# A nanobody on the sheet of a thiamine-binding domain protein

The surface this nanobody covers is a stretch of β-sheet and its flanking loops on a thiamine-binding protein domain-containing protein from Actinomycetota. The strands display acidic and small polar side chains, while the loops offer prolines and phenylalanines. All structures and binding outcomes here come from computation, and none has been measured.

Target sequence: MLNVEFTVEPFVEGSPGAHVTAAVAAVERCGLSVDFGPFGSSFSVTKEQLPEVIAELMRAAYGNGATYVSVDVGVA

Starting nanobody: QLQLVESGGGLVQAGGSLRLSCTASGSTHKAGWFRQGPGKEREFVAYISWDGIRKYYADSVKGRFTISRDNAKNTLYLQMNSLKSEDTAVYYCAARTFENILDAVWGKGTRVTVSS

In silico complex, binder last:
Amino acid sequence: MLNVEFTVEPFVEGSPGAHVTAAVAAVERCGLSVDFGPFGSSFSVTKEQLPEVIAELMRAAYGNGATYVSVDVGVA
Amino acid sequence: QLQLVESGGGLVQAGGSLRLSCTASGSTHKAGWFRQGPGKEREFVAYISWDGIRKYYADSVKGRFTISRDNAKNTLYLQMNSLKSEDTAVYYCAARTFENILDAVWGKGTRVTVSS
């Protein structure tokens, strides 16, 4: 399993913007649960599924107004 | 285990300045400052990327507060200028490590009181 944290800019104080909501929904449509933290959103994923999840995440974020996305990945 | 210690809080008159510091026991990745005012939920104040290049501020502090970091000293800073009574809060630093992606670590907080 891999742990993933992603951050989608611009940051929206108080509530997530469309770019964040769309990115989270894309990850959830891949069958994964997303947790929220102070620096972004996180999920756990297999090595085999990761590339497809990242592709869907990026498509959703930039398709909905993201200006910057960071993704950190590490072994659990 | 990563540990974070804030300092620099205190009592200050409106219009004054304070500089908060957060010293980490080791290297940090994403980091930021949050605050919790009386009877309020903890709210975002400022964010800084690991290399210090990307910074974000809450609208209520933009133009008045500056976040910075010195990675050689494992220290995060918040320069607070033009303080207002609504800035009164306990200020917390938070950071994660490069290897622990799932959880952030929080400091104990430092109290800032702005008198009018």

At the start, binder Lys30 and Arg96 form salt bridges with target Glu5 and Asp72, and binder Arg54 pairs with target Glu9. Each step makes one or two replacements in the current lead, meaning the best design so far, and is judged against it.

## The aromatic loops and the acidic strands

Step 1 is Y47N, and the predicted complex is likely about as tight as the current lead's. Binder Tyr47 rests against target Phe11 and Phe39. Asn47 gives up Phe11, keeps Phe39 and hydrogen-bonds to the backbone of target Pro38. The new polar contact may offset the lost aromatic one. Tyr47 stays.

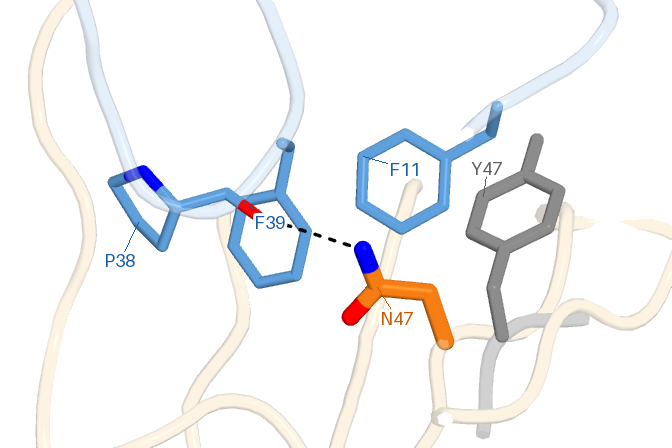
Y47N beside target Phe11, Pro38 and Phe39, with the old side chain gray, the new one orange and target residues blue. In every panel, a dashed line is a polar contact in that particular model; the text goes by what most predictions agree on, which may be fewer bonds.

Step 2 is R96M, which in the modelled complex binds more favorably than the current lead. Binder Met96 gives up arginine's salt bridges to target Glu5 and Asp72 but lies against Glu5 and Phe39. Binder Phe34 also reaches target Phe39, while binder Lys30 loses its bridge to Asp72. A nonpolar neighbor may suit the Phe39 ring better than a charged one. R96M is carried forward.

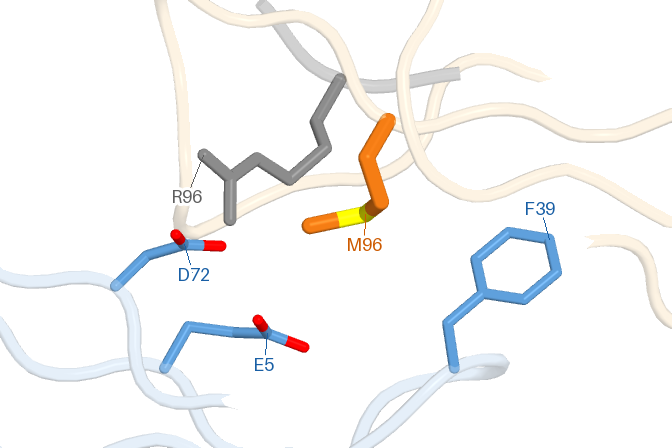
R96M with target Glu5, Phe39 and Asp72.

Step 3 is Y56M, and its predicted outcome against the current lead is a loss. Binder Tyr56 hydrogen-bonds to target Glu9 and lies along Glu9, Pro10 and Phe11. Methionine loses the hydrogen bond and the Pro10 contact, and binder Tyr47 comes off Phe11. This loop seems to prefer a broad ring, so Tyr56 stays.

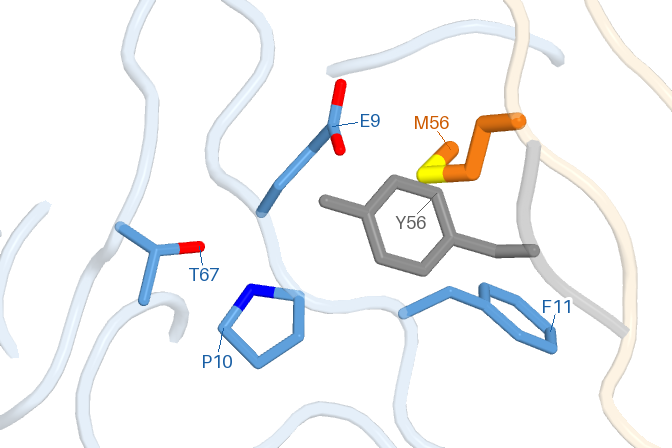
Y56M with target Glu9, Pro10 and Phe11.

Step 4 combines K30F and R54Y, and the prediction is severely compromised binding. In the lead, binder Lys30 bridges to target Glu5 and hydrogen-bonds to Thr7 and Ser70, while binder Arg54 pairs with target Glu9 and leans on Tyr68. The variant cannot be placed reliably. Removing positive charges from an acidic face is a plausible cause, but the replacements cannot be judged separately.

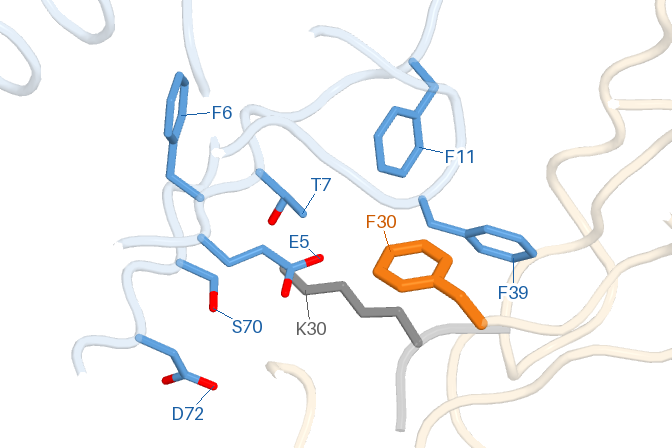
K30F with target Glu5, Thr7, Phe39, Ser70 and Asp72.

Step 5 pairs K30R with R54K, and the computed consequence for complex formation is a large loss. Both binder positions stay positive, yet no trustworthy arrangement emerges to show whether the bridges to target Glu5 and Glu9 survive. Charge alone is apparently not enough at one or both sites. Neither this pair nor the previous one is kept.

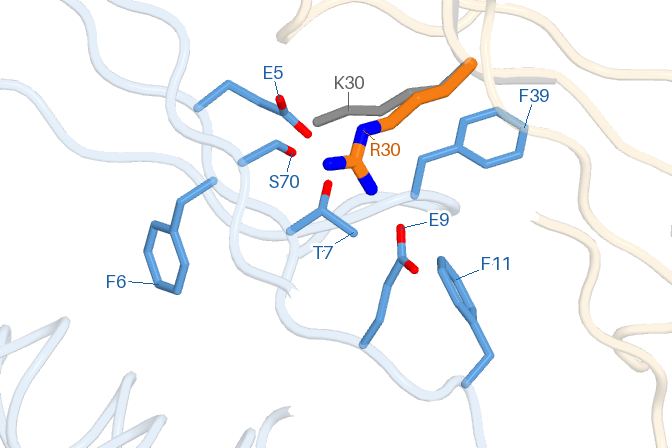
K30R, with the variant laid onto the earlier design's pose, near target Glu5, Thr7 and Ser70.

Step 6 is A31S, which amounts to a neutral change in predicted binding. Binder residue 31 only grazes target Phe39, whether it is alanine or serine, and the added hydroxyl finds no partner on the target. The lead keeps Ala31.

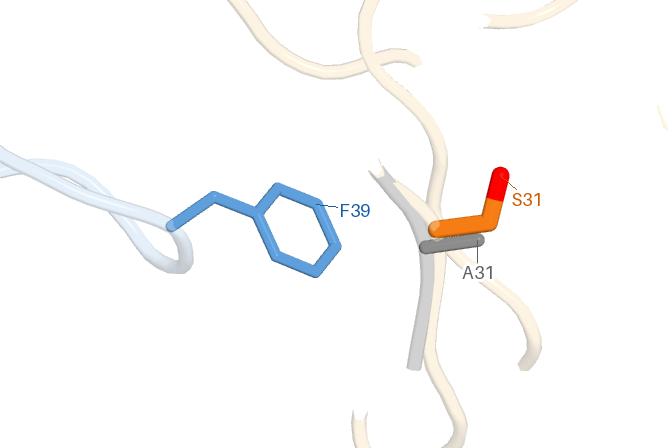
A31S next to target Phe39.

Step 7 brings K30H and A31V together, and the predicted complex is likely far looser than the current lead's. The variant has no dependable placement. Histidine may fall short of lysine's target partners Glu5, Thr7 and Ser70, or valine may crowd its surroundings. This pair cannot tell us which, and it is dropped.

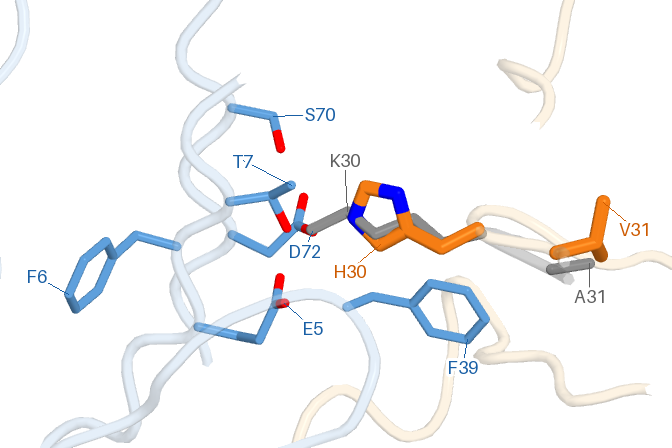
K30H and A31V with target Glu5, Thr7, Phe39 and Ser70.

## The ends of the sheet, around target Asn3 and Glu9

Step 8 is I101V, modelled as binding about as favorably as the current lead. Binder Ile101 covers target Asn3, Glu5, Asp72 and Val73, whereas the shorter valine reaches only Asn3 and Asp72. Binder Lys30 regains its bridge to Asp72, which may compensate. Ile101 stays.

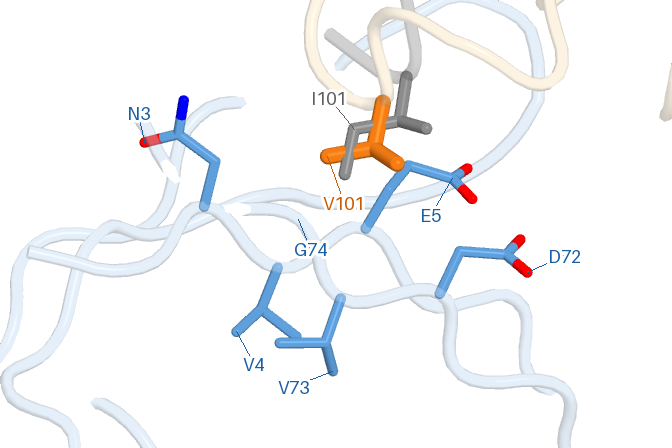
I101V with target Asn3, Glu5, Asp72 and Val73.

Step 9 is R54L with I101R, and the predicted outcome against the current lead is a heavy loss. Leucine cannot replace the salt bridge to target Glu9, and arginine puts a long, charged chain where isoleucine meets target Asn3 and Val73. With no reliable model of the complex, either could be responsible. Both are dropped.

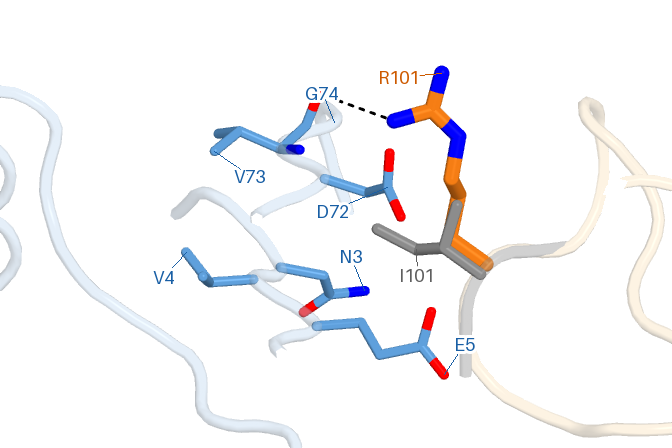
I101R with target Asn3, Glu5, Asp72 and Val73.

Step 10 is R54M alone, which in the prediction appears to compromise binding badly. Binder Arg54 lies against target Glu9 and Tyr68 and forms a salt bridge with the former. With methionine, the binder finds no convincing position. A polar partner for Glu9 probably matters, and the lead is unchanged.

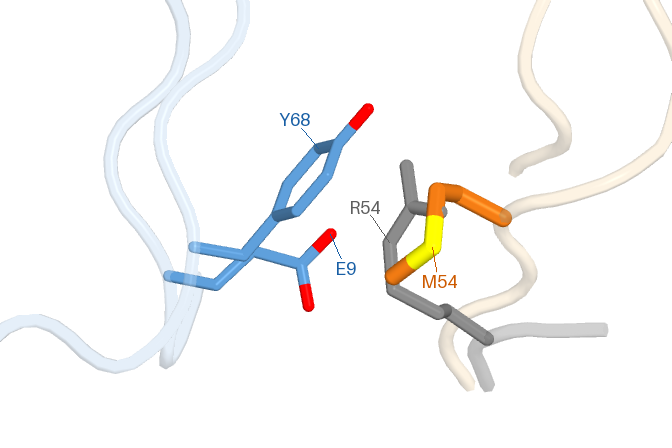
R54M with target Glu9 and Tyr68.

Step 11 is R54H, and its computed consequence for complex formation is a gain. Binder His54 trades the salt bridge to target Glu9 for a hydrogen bond and stays against Glu9 and Tyr68.

Elsewhere, binder Lys30 recovers its bridge to target Asp72, and binder His29 and Tyr47 meet target Asp72 and Thr7, respectively. Binder Tyr56 loses its hydrogen bond to Glu9, and binder Met96 and Ile101 leave target Glu5. The compact polar ring may let the whole interface settle better. R54H is carried forward.

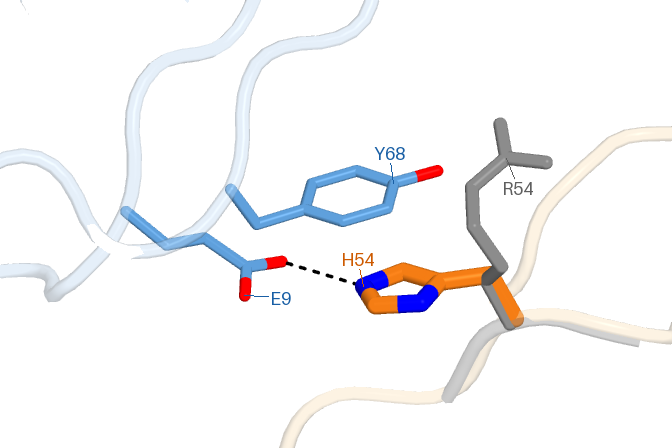
R54H, with the old binder laid onto the new pose, beside target Glu9 and Tyr68.

Step 12 combines A31S and L102V, which amounts to a predicted improvement. Binder Ser31 still only brushes target Phe39, and binder Val102 meets target Asn3 and Ser42 as leucine does. Binder Met96 and Ile101 lose touch with target Pro38 and Val4, respectively, so the contacts do not explain the gain. A31S being neutral in an earlier lead hints at L102V, but that replacement is not tested alone. Both are carried forward.

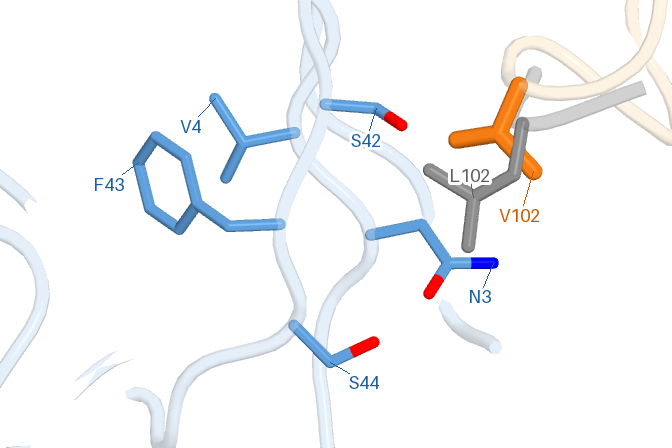
L102V with target Asn3, Val4 and Ser42.

## The rim and the center of the site

Step 13 is E99D, and the predicted complex is likely about as tight as the current lead's. Neither glutamate nor aspartate at binder position 99 makes lasting contact with the target, so shortening the side chain plausibly changes little. Glu99 stays.

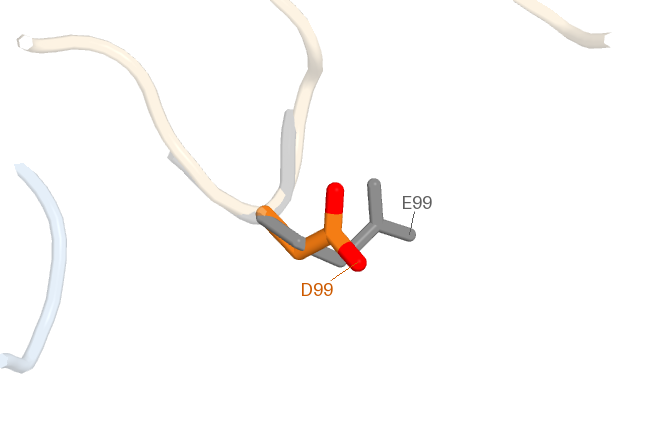
E99D, with no target residue close enough to be drawn.

Step 14 is K30I, modelled as binding far less favorably than the current lead. Binder Lys30 now bridges to target Glu5 and Asp72, hydrogen-bonds to Thr7 and Ser70, and rests on Phe39. Isoleucine can supply none of those polar interactions, which probably explains why the variant has no credible placement. It is dropped.

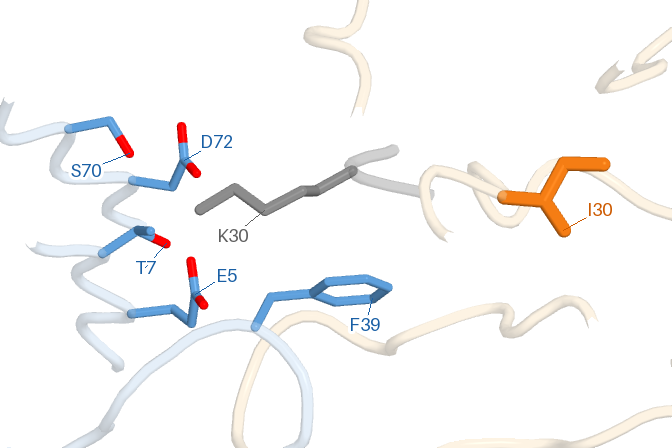
K30I, with the variant laid onto the earlier design's pose, near target Glu5, Thr7, Ser70 and Asp72.

Step 15 is K30R alone, and its predicted outcome against the current lead is a large loss. Binder Arg30 keeps lysine's salt bridges, hydrogen bonds and contact with target Phe39. Binder Tyr47 leaves target Glu9, and binder Met96 gains target Glu5. These shifts hardly explain so large a drop. Perhaps the broad guanidinium fits poorly where a compact ammonium sits comfortably. Lys30 stays.

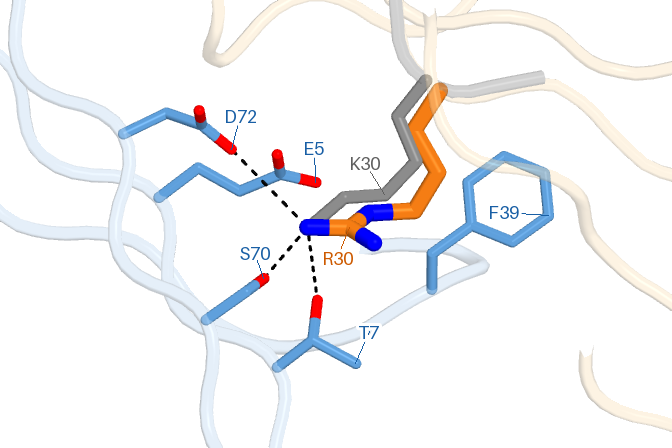
K30R with target Glu5, Thr7, Phe39, Ser70 and Asp72.

Step 16 is I101H, which appears to weaken predicted binding. Binder Ile101 sits against target Asn3, Asp72 and Val73, but histidine only skims Asn3. New contacts from binder Phe34 to target Glu13 and from binder Met96 to target Glu5 evidently do not compensate. Since valine is tolerated, this patch seems to prefer a branched aliphatic side chain. Ile101 stays.

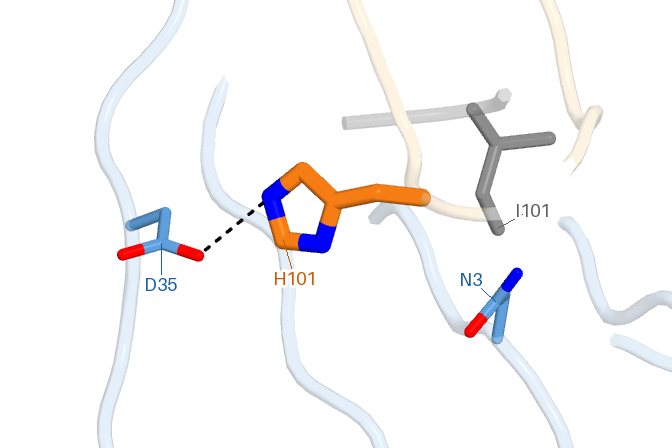
I101H, with the old binder laid onto the new pose, near target Asn3 and Asp35.

Step 17 is H54Y, and the computed consequence for complex formation is a large loss. Like histidine, binder Tyr54 hydrogen-bonds to target Glu9 and lies against Glu9 and Tyr68, so its own contacts offer no explanation. Binder Tyr47, however, loses its packing against target Glu9 and Phe11, suggesting that the larger ring disturbs the neighboring fit. His54 stays.

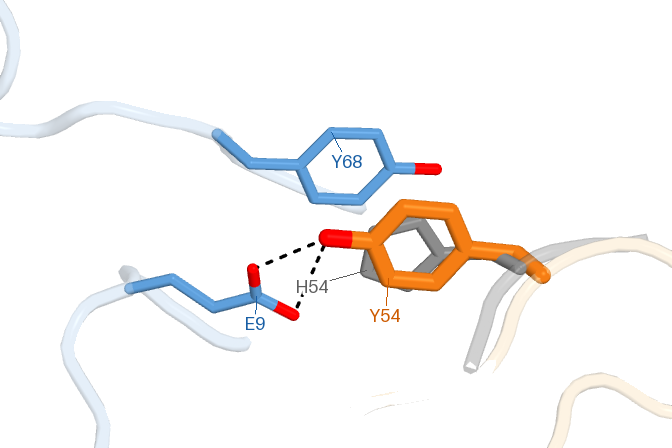
H54Y with target Glu9 and Tyr68.

Step 18 is K30L, which amounts to a major predicted setback. As with isoleucine, the binder cannot be positioned with any certainty. The likely reason is that leucine leaves target Glu5, Asp72, Thr7 and Ser70 without their shared polar partner. Lys30 stays.

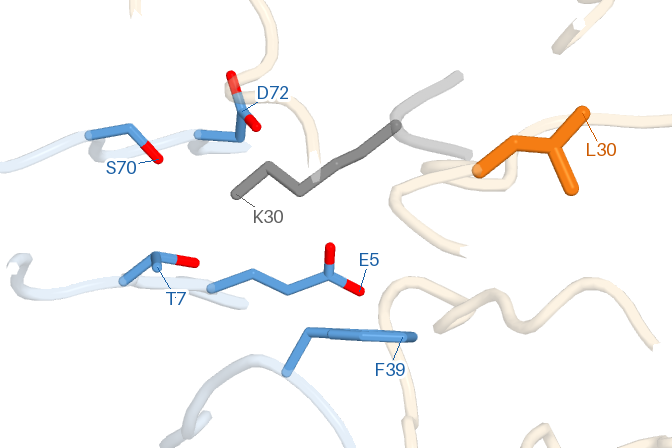
K30L with target Glu5, Thr7, Phe39, Ser70 and Asp72.

## The whole interface

The best design overall is the lead from step 12, carrying A31S, R54H, R96M and L102V. It is predicted to bind far better than the starting nanobody, and its interface is modelled with confidence.

Final nanobody: QLQLVESGGGLVQAGGSLRLSCTASGSTHKSGWFRQGPGKEREFVAYISWDGIHKYYADSVKGRFTISRDNAKNTLYLQMNSLKSEDTAVYYCAAMTFENIVDAVWGKGTRVTVSS

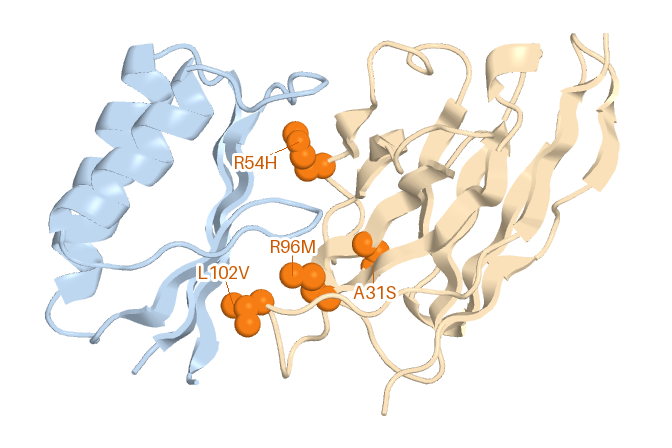
The final complex, with the target pale blue, the binder pale orange and the side chains that differ from the start as orange spheres.

Above all, the predictions favor lysine at binder position 30, where it engages target Glu5, Asp72, Thr7 and Ser70. Aliphatic replacements fare very poorly, and so does arginine. At binder position 54, they favor a polar partner for target Glu9 that also fits beside Tyr68. Histidine does best and arginine is workable, while methionine and tyrosine are to be avoided.

Around those polar anchors, the predictions favor nonpolar packing: methionine over arginine at binder position 96 beside target Phe39, tyrosine over methionine at 56 along target Pro10 and Phe11, and isoleucine or valine over histidine at 101. Binder Ser31 and Val102 are favored as a pair. Binder positions 47 and 99 each tolerate the one replacement tried, but at 30 and 54, avoid assuming that the same charge or the same contacts will preserve predicted binding.